# Substitutions in a minibinder against an HsdR N-terminal domain protein

The target is a type I restriction enzyme HsdR N-terminal domain-containing protein from a Saprospiraceae bacterium.

Target sequence: MRPLKVHLISFHGFLQTRKQDQKTTIWDPVRRKYVVLTPEEWVRQLLVQYLIQSCHISRNRIAIEKQFSLYGQVRRFDLMLIDDSFKPWLLAECKEPDTPIDQPVFDQVFQYNLHFQVPYCLVTNGNQAYLLQFQHLQDEELSPTYSFVQEFPVQSG

Starting binder: MDLKILQVFPYESKSGRKYILFVFEDENGKAFAVNYDKETKEVIKFLGEISKEIFKEAVLKYLEERQ

All structures and binding outcomes here were computed, and none was measured.

## The binder's first and third strands

L6I/A31G/A33I underperformed the starting design in silico. Neither sequence could be placed on the target with confidence, so there were no contacts to explain the difference. The starting design remained the parent.

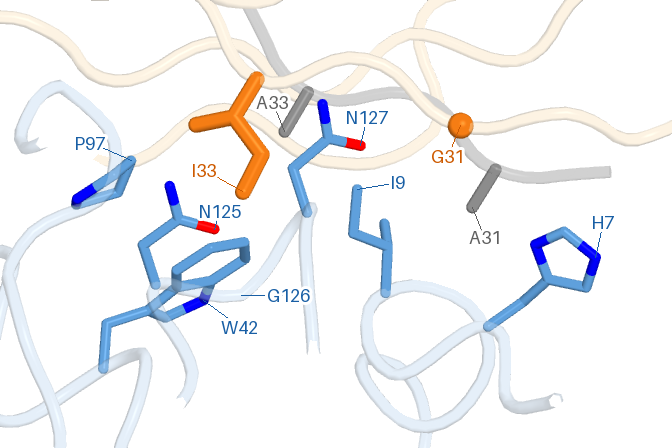
A33I and A31G with target I9, W42 and N127, with old side chains gray, new ones orange and target residues blue. These views use one predicted model apiece and draw its polar contacts as dashes; the description keeps to bonds found in a majority of the models.

Q7L/K38V/K56L was predicted to be helpful and became the parent. The binder now had a defined pose, with L7 on its first strand resting against target L37, while V38 and L56 made no consistent contact. Pairing two leucines plausibly buried hydrophobic surface, though Q7L was never tested alone.

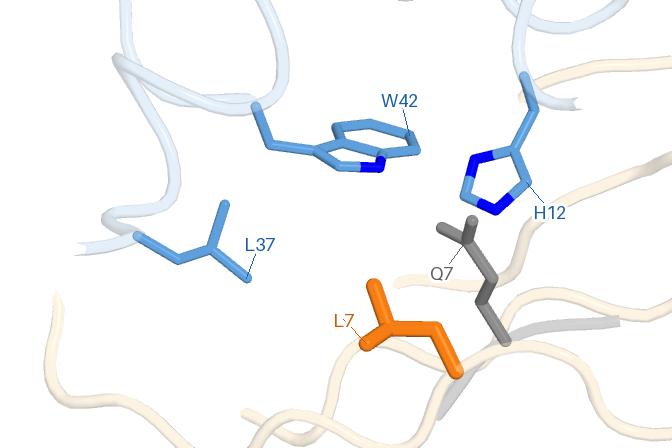
Q7L with target H12, L37 and W42.

## Polar contacts at target E40, E96, D98 and N127

S13D made the binder far less likely to bind, by the model. The first-strand serine had hydrogen-bonded to target D98, and the variant had no reliable pose. Aspartate probably brought a repelling negative charge to that acidic loop.

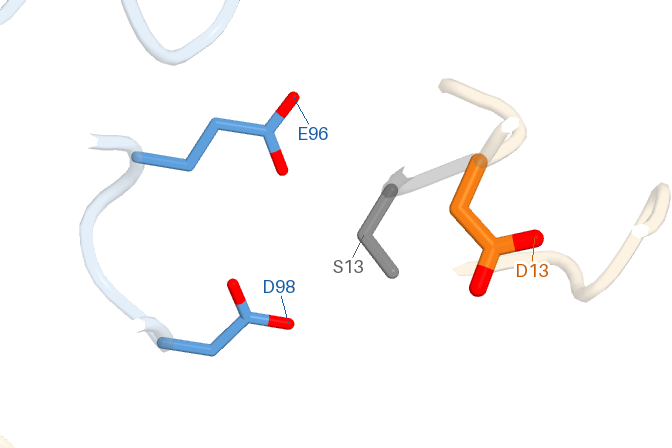
S13D with target E96 and D98.

K45G was predicted to be harmful and left the binder's placement uncertain. K45, on the fourth strand, had formed a backbone hydrogen bond with target N127. Glycine can make the same bond, so its greater flexibility may have been the problem.

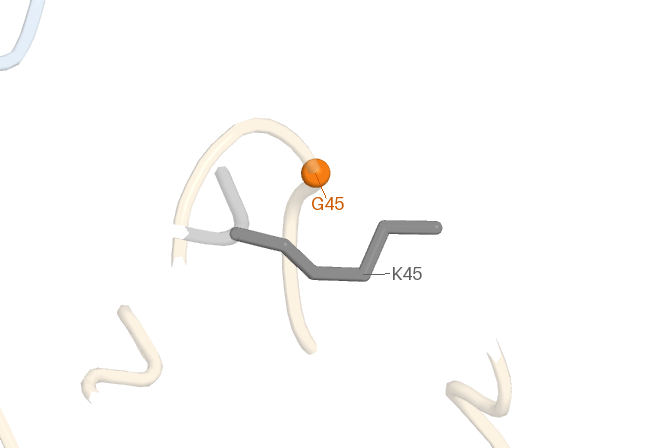
K45G, with the variant laid onto the parent's pose.

S13L/K14M underperformed badly in silico, with no dependable pose. In the parent, loop residue K14 had formed a salt bridge with target E40, and had both packed against target E96 and bonded to it through the backbone. Methionine could not supply the charge, nor leucine the serine's hydrogen bond to target D98, and either loss may have mattered.

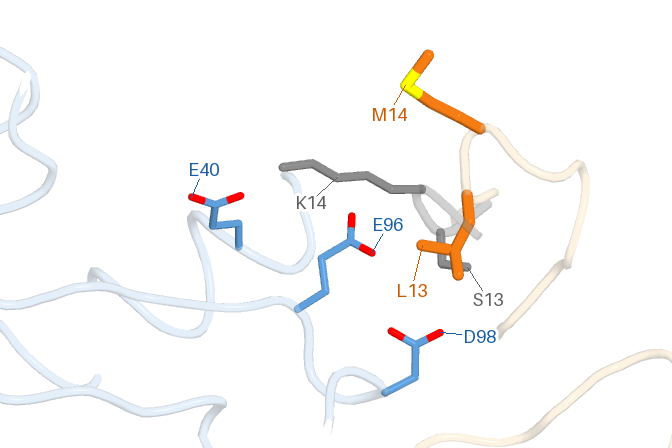
K14M and S13L laid onto the parent's pose, with target E40, E96 and D98.

## The sheet facing target H12, L37 and W42

F9Q/S15K/A31L was predicted to be very harmful, and the model could no longer settle on a pose. Binder F9 had lain against target T24, L37 and T38, S15 had hydrogen-bonded to target D98, and A31 had grazed target I9 and H12. Polar glutamine may have suited the L37 patch poorly, but the three effects could not be separated.

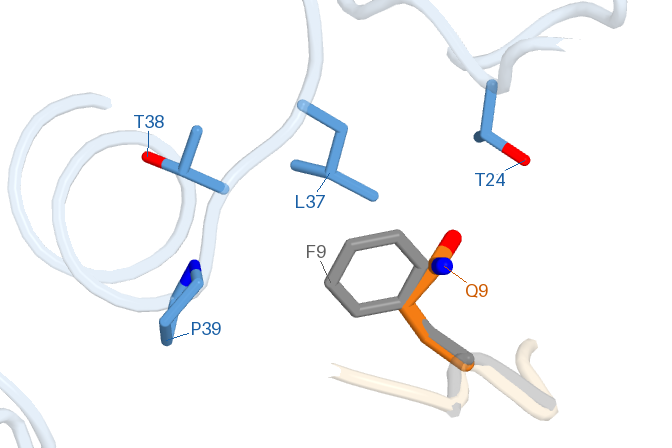
F9Q laid onto the parent's pose, with target T24, L37, T38 and P39.

With V23L alone, the binder was much less likely to bind, by the model. The second-strand valine had nestled against target H12 and W42, whereas the variant could not be placed reliably. Both residues are hydrophobic, which suggested that this site had little room for a longer side chain.

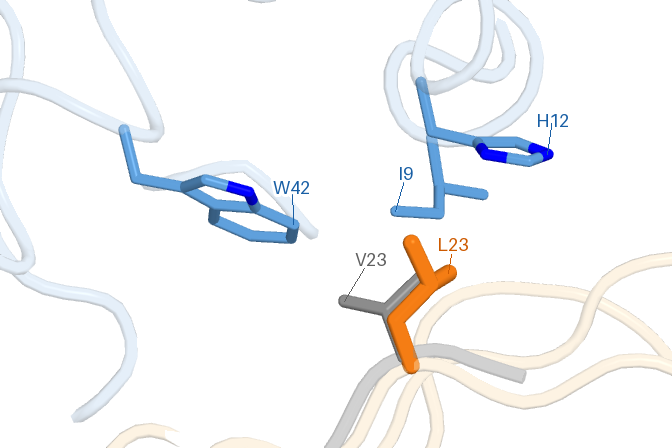
V23L with target I9, H12 and W42.

L7E/Y11F/A31V/V34A fell far short of the parent in silico and had no clear pose. It put a charge where binder L7 had met target L37, removed the hydroxyl from Y11, which had leaned on target P39, and enlarged A31 near target I9. Binder V34 had made no stable contact. The charge was a plausible cause, though not an isolated one.

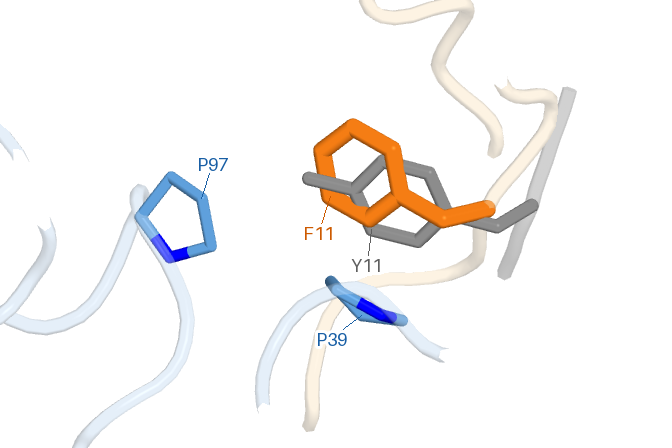
Y11F laid onto the parent's pose, with target P39 and P97.

F9L/Y19K/F32R/N35V outperformed the parent in silico and replaced it. Binder L9 kept target L37 and T38, exchanging T24 for P39. On the second strand, K19 formed a salt bridge with target D98 where tyrosine had offered a hydrogen bond, a sensible match for an acidic loop. Binder V35 packed on D98, which asparagine had only skimmed, and R32, like the phenylalanine before it, just brushed target I9.

Elsewhere in the binder, Y11 gained a hydrogen bond to target D98 as S13 lost its own. K14 lost its backbone bond to target E96, and F46 its contact with target G126. No single substitution could take the credit.

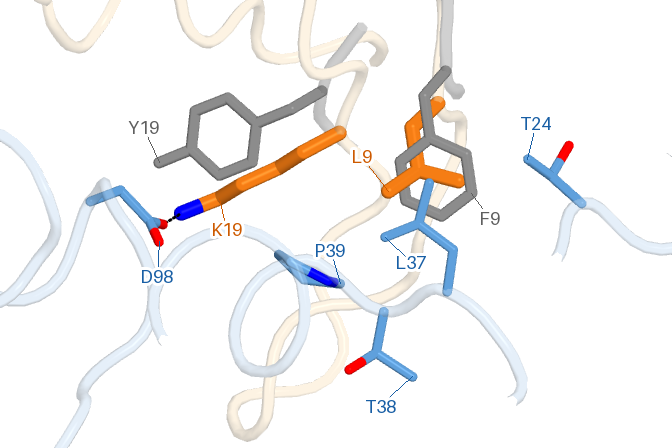
F9L and Y19K with target T24, L37, T38, P39 and D98.

## The loop near target N127 and the neighboring strands

L47S was predicted to be harmless but no improvement, so the parent stayed. The loop leucine had packed against target W42 and N127, while serine only grazed target H7, I9 and N127. The leucine's bulk therefore seemed dispensable.

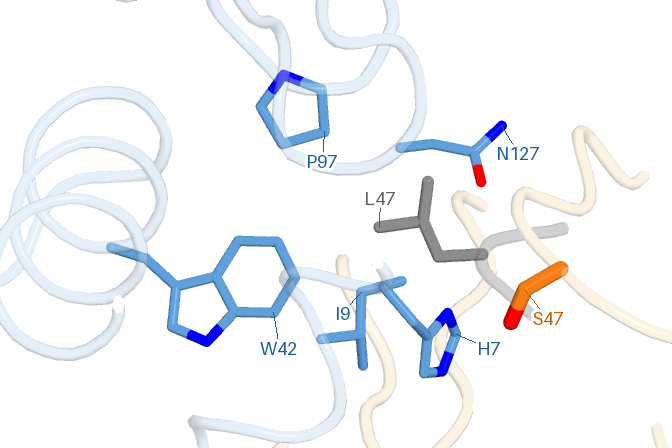
L47S with target H7, I9, W42 and N127.

V34A/S51P was more likely to bind, by the model, and was carried forward. Neither the third-strand position nor the loop position touched the target consistently, before or after, so contacts did not explain the gain. Proline may have stiffened the binder's loop.

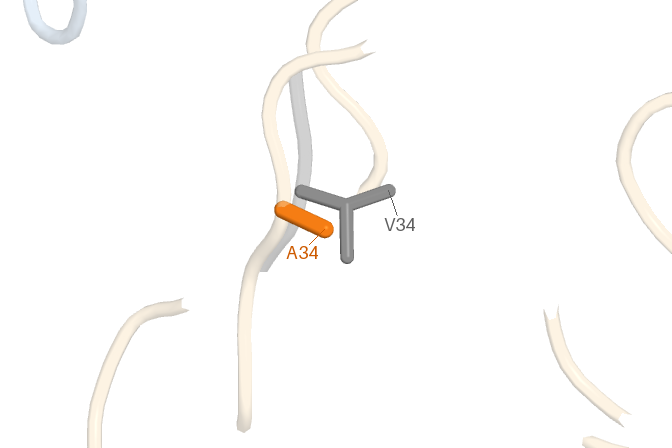
Close-up of V34A in the binder.

L6I/L7Y/V23H/A31I was predicted to be strongly harmful, leaving no trustworthy pose. Binder L6, L7 and V23 had all packed on target H12, with L7 also reaching target L37 and V23 target W42, while binder A31 had sat against target I9. Three side chains grew at once and may have crowded this surface.

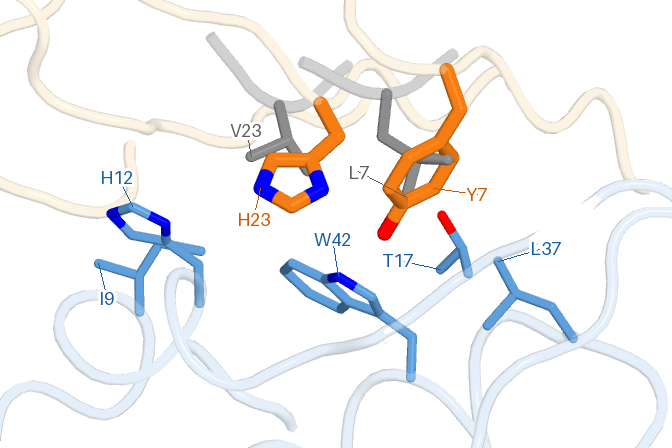
L7Y and V23H with target I9, H12, L37 and W42.

K45P outperformed the parent in silico by a wide margin and took its place. The lysine had by then no lasting target contact, and proline only brushed target N127. However, binder L47 gained a backbone hydrogen bond to N127 and binder K14 packed on target E96, while binder A33 left target W42. Proline probably held the backbone in a useful shape, consistent with the decline seen for flexible glycine here.

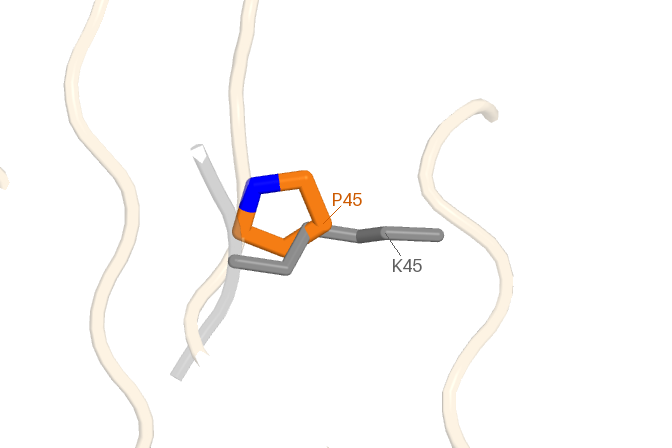
Close-up of K45P in the binder.

For F46Q, the prediction was one of severe harm. The loop phenylalanine had packed against target W42, P97, G126 and N127, and glutamine held none of them. Binder Y11 also lost target D98, and K14 its backbone bond to target E96, which had re-formed. New contacts from binder K30 and A31 to target H7, and from A33 to target W42, did not compensate. The aromatic ring appeared to anchor this side of the interface.

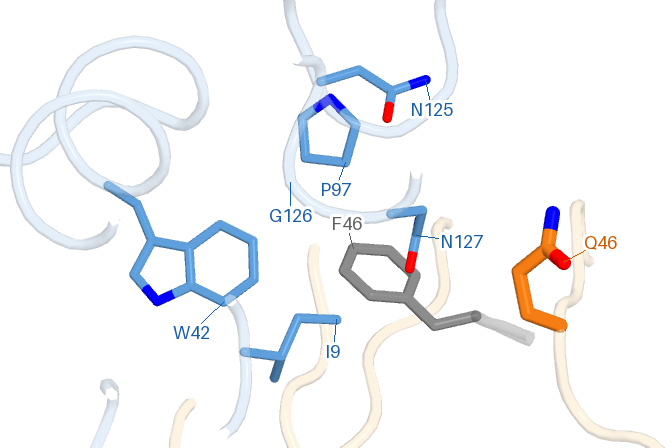
F46Q with target W42, P97, G126 and N127.

## The sheet from target I9 to D98

L7E/L9D/V23L/L56V was far less likely to bind, by the model, and lacked a convincing pose. Acids replaced the two binder leucines that had covered target H12, L37, T38 and P39, where burying charge would probably be costly. The variant also carried V23L, already damaging alone, while binder L56 had made no regular target contact.

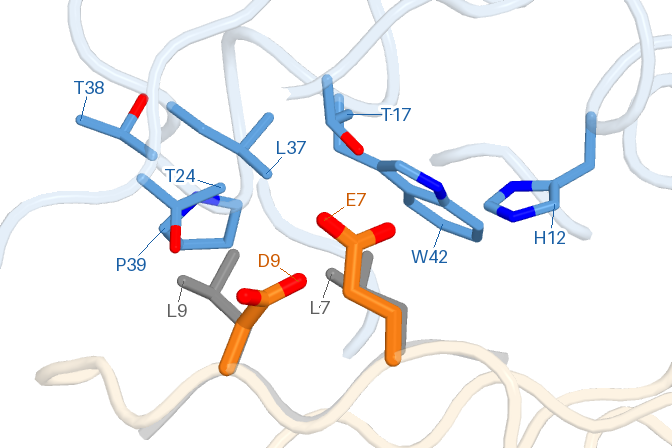
L9D and L7E laid onto the parent's pose, with target H12, L37, T38 and P39.

V23Y/A31K/L47Q greatly underperformed in silico. Binder Y23 kept target H12 but lost W42, and K31 only skimmed target I9, where alanine had packed. Binder Q47 retained the backbone bond to target N127, hydrogen-bonded to target H7 and packed on H7 and I9. Meanwhile, binder L7 lost target H12 and L9 lost target L37, suggesting that bulkier residues had disturbed the sheet's fit.

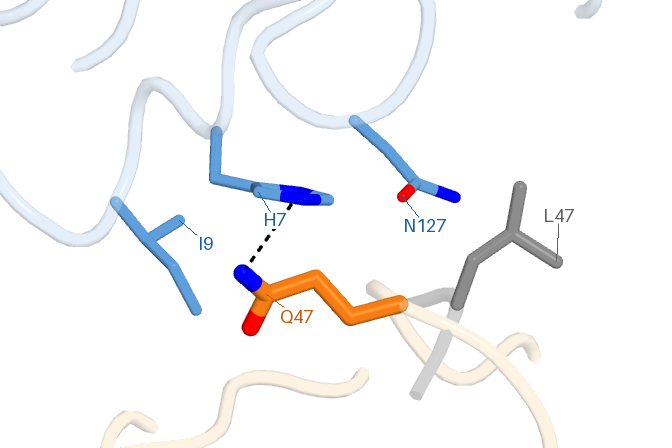
L47Q with target H7, I9 and N127.

K19Y/R32F, which restored two starting residues, was predicted to be highly harmful. The binder took a different pose, in which neither residue held onto the target. Binder K19 had packed on target D98 and formed a salt bridge with it, whereas R32 had only brushed target I9. The lost salt bridge was the likelier explanation, although the two were changed together.

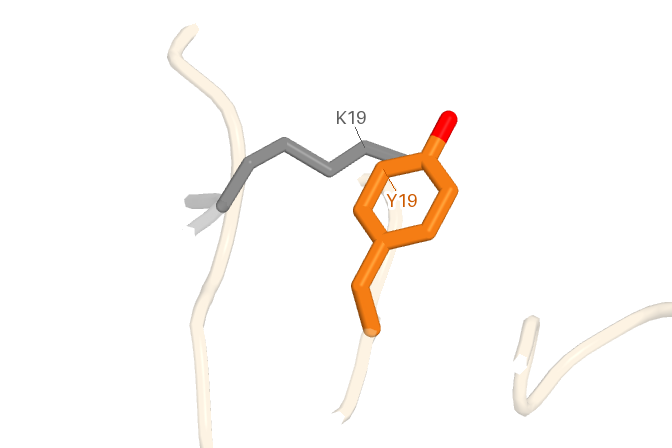
K19Y, with the parent laid onto the variant's pose.

## The interface as a whole

The best design was the K45P variant, which also carried Q7L/F9L/Y19K/F32R/V34A/N35V/K38V/S51P/K56L. It far outperformed the starting design in silico, and its interface was predicted with confidence.

Final binder: MDLKILLVLPYESKSGRKKILFVFEDENGKARAAVYDVETKEVIPFLGEIPKEIFLEAVLKYLEERQ

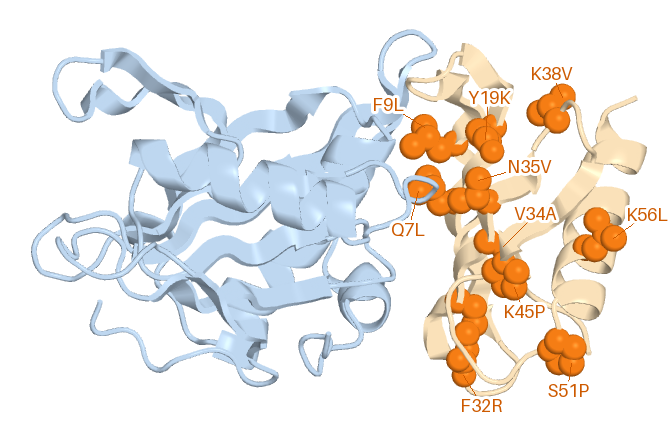
The final complex, with the target pale blue, the binder pale orange and side chains that differ from the start as orange spheres.

The predictions favored a closely fitting hydrophobic face: binder L6, L7 and L9 across target H12, L37, T38 and P39, binder L21 and V35 at target P97, and small alanines at binder 31 and 33 against target I9. The clearest single-substitution evidence supported compact V23 against target H12 and W42, aromatic F46 against target W42 and P97, and rigid proline at binder 45. At binder 47, which bonded to target N127 through its backbone, the side chain seemed less important.

Along the target's acidic edge, the model preferred positive charges and hydrogen-bond donors, with binder K14 at target E40 and E96, and binder K19 and Y11 at target D98. It disfavored aspartate at binder 13, glycine at 45, glutamine at 46 and larger residues at 23, along with every combination that put an acid at 7 or 9 or enlarged A31.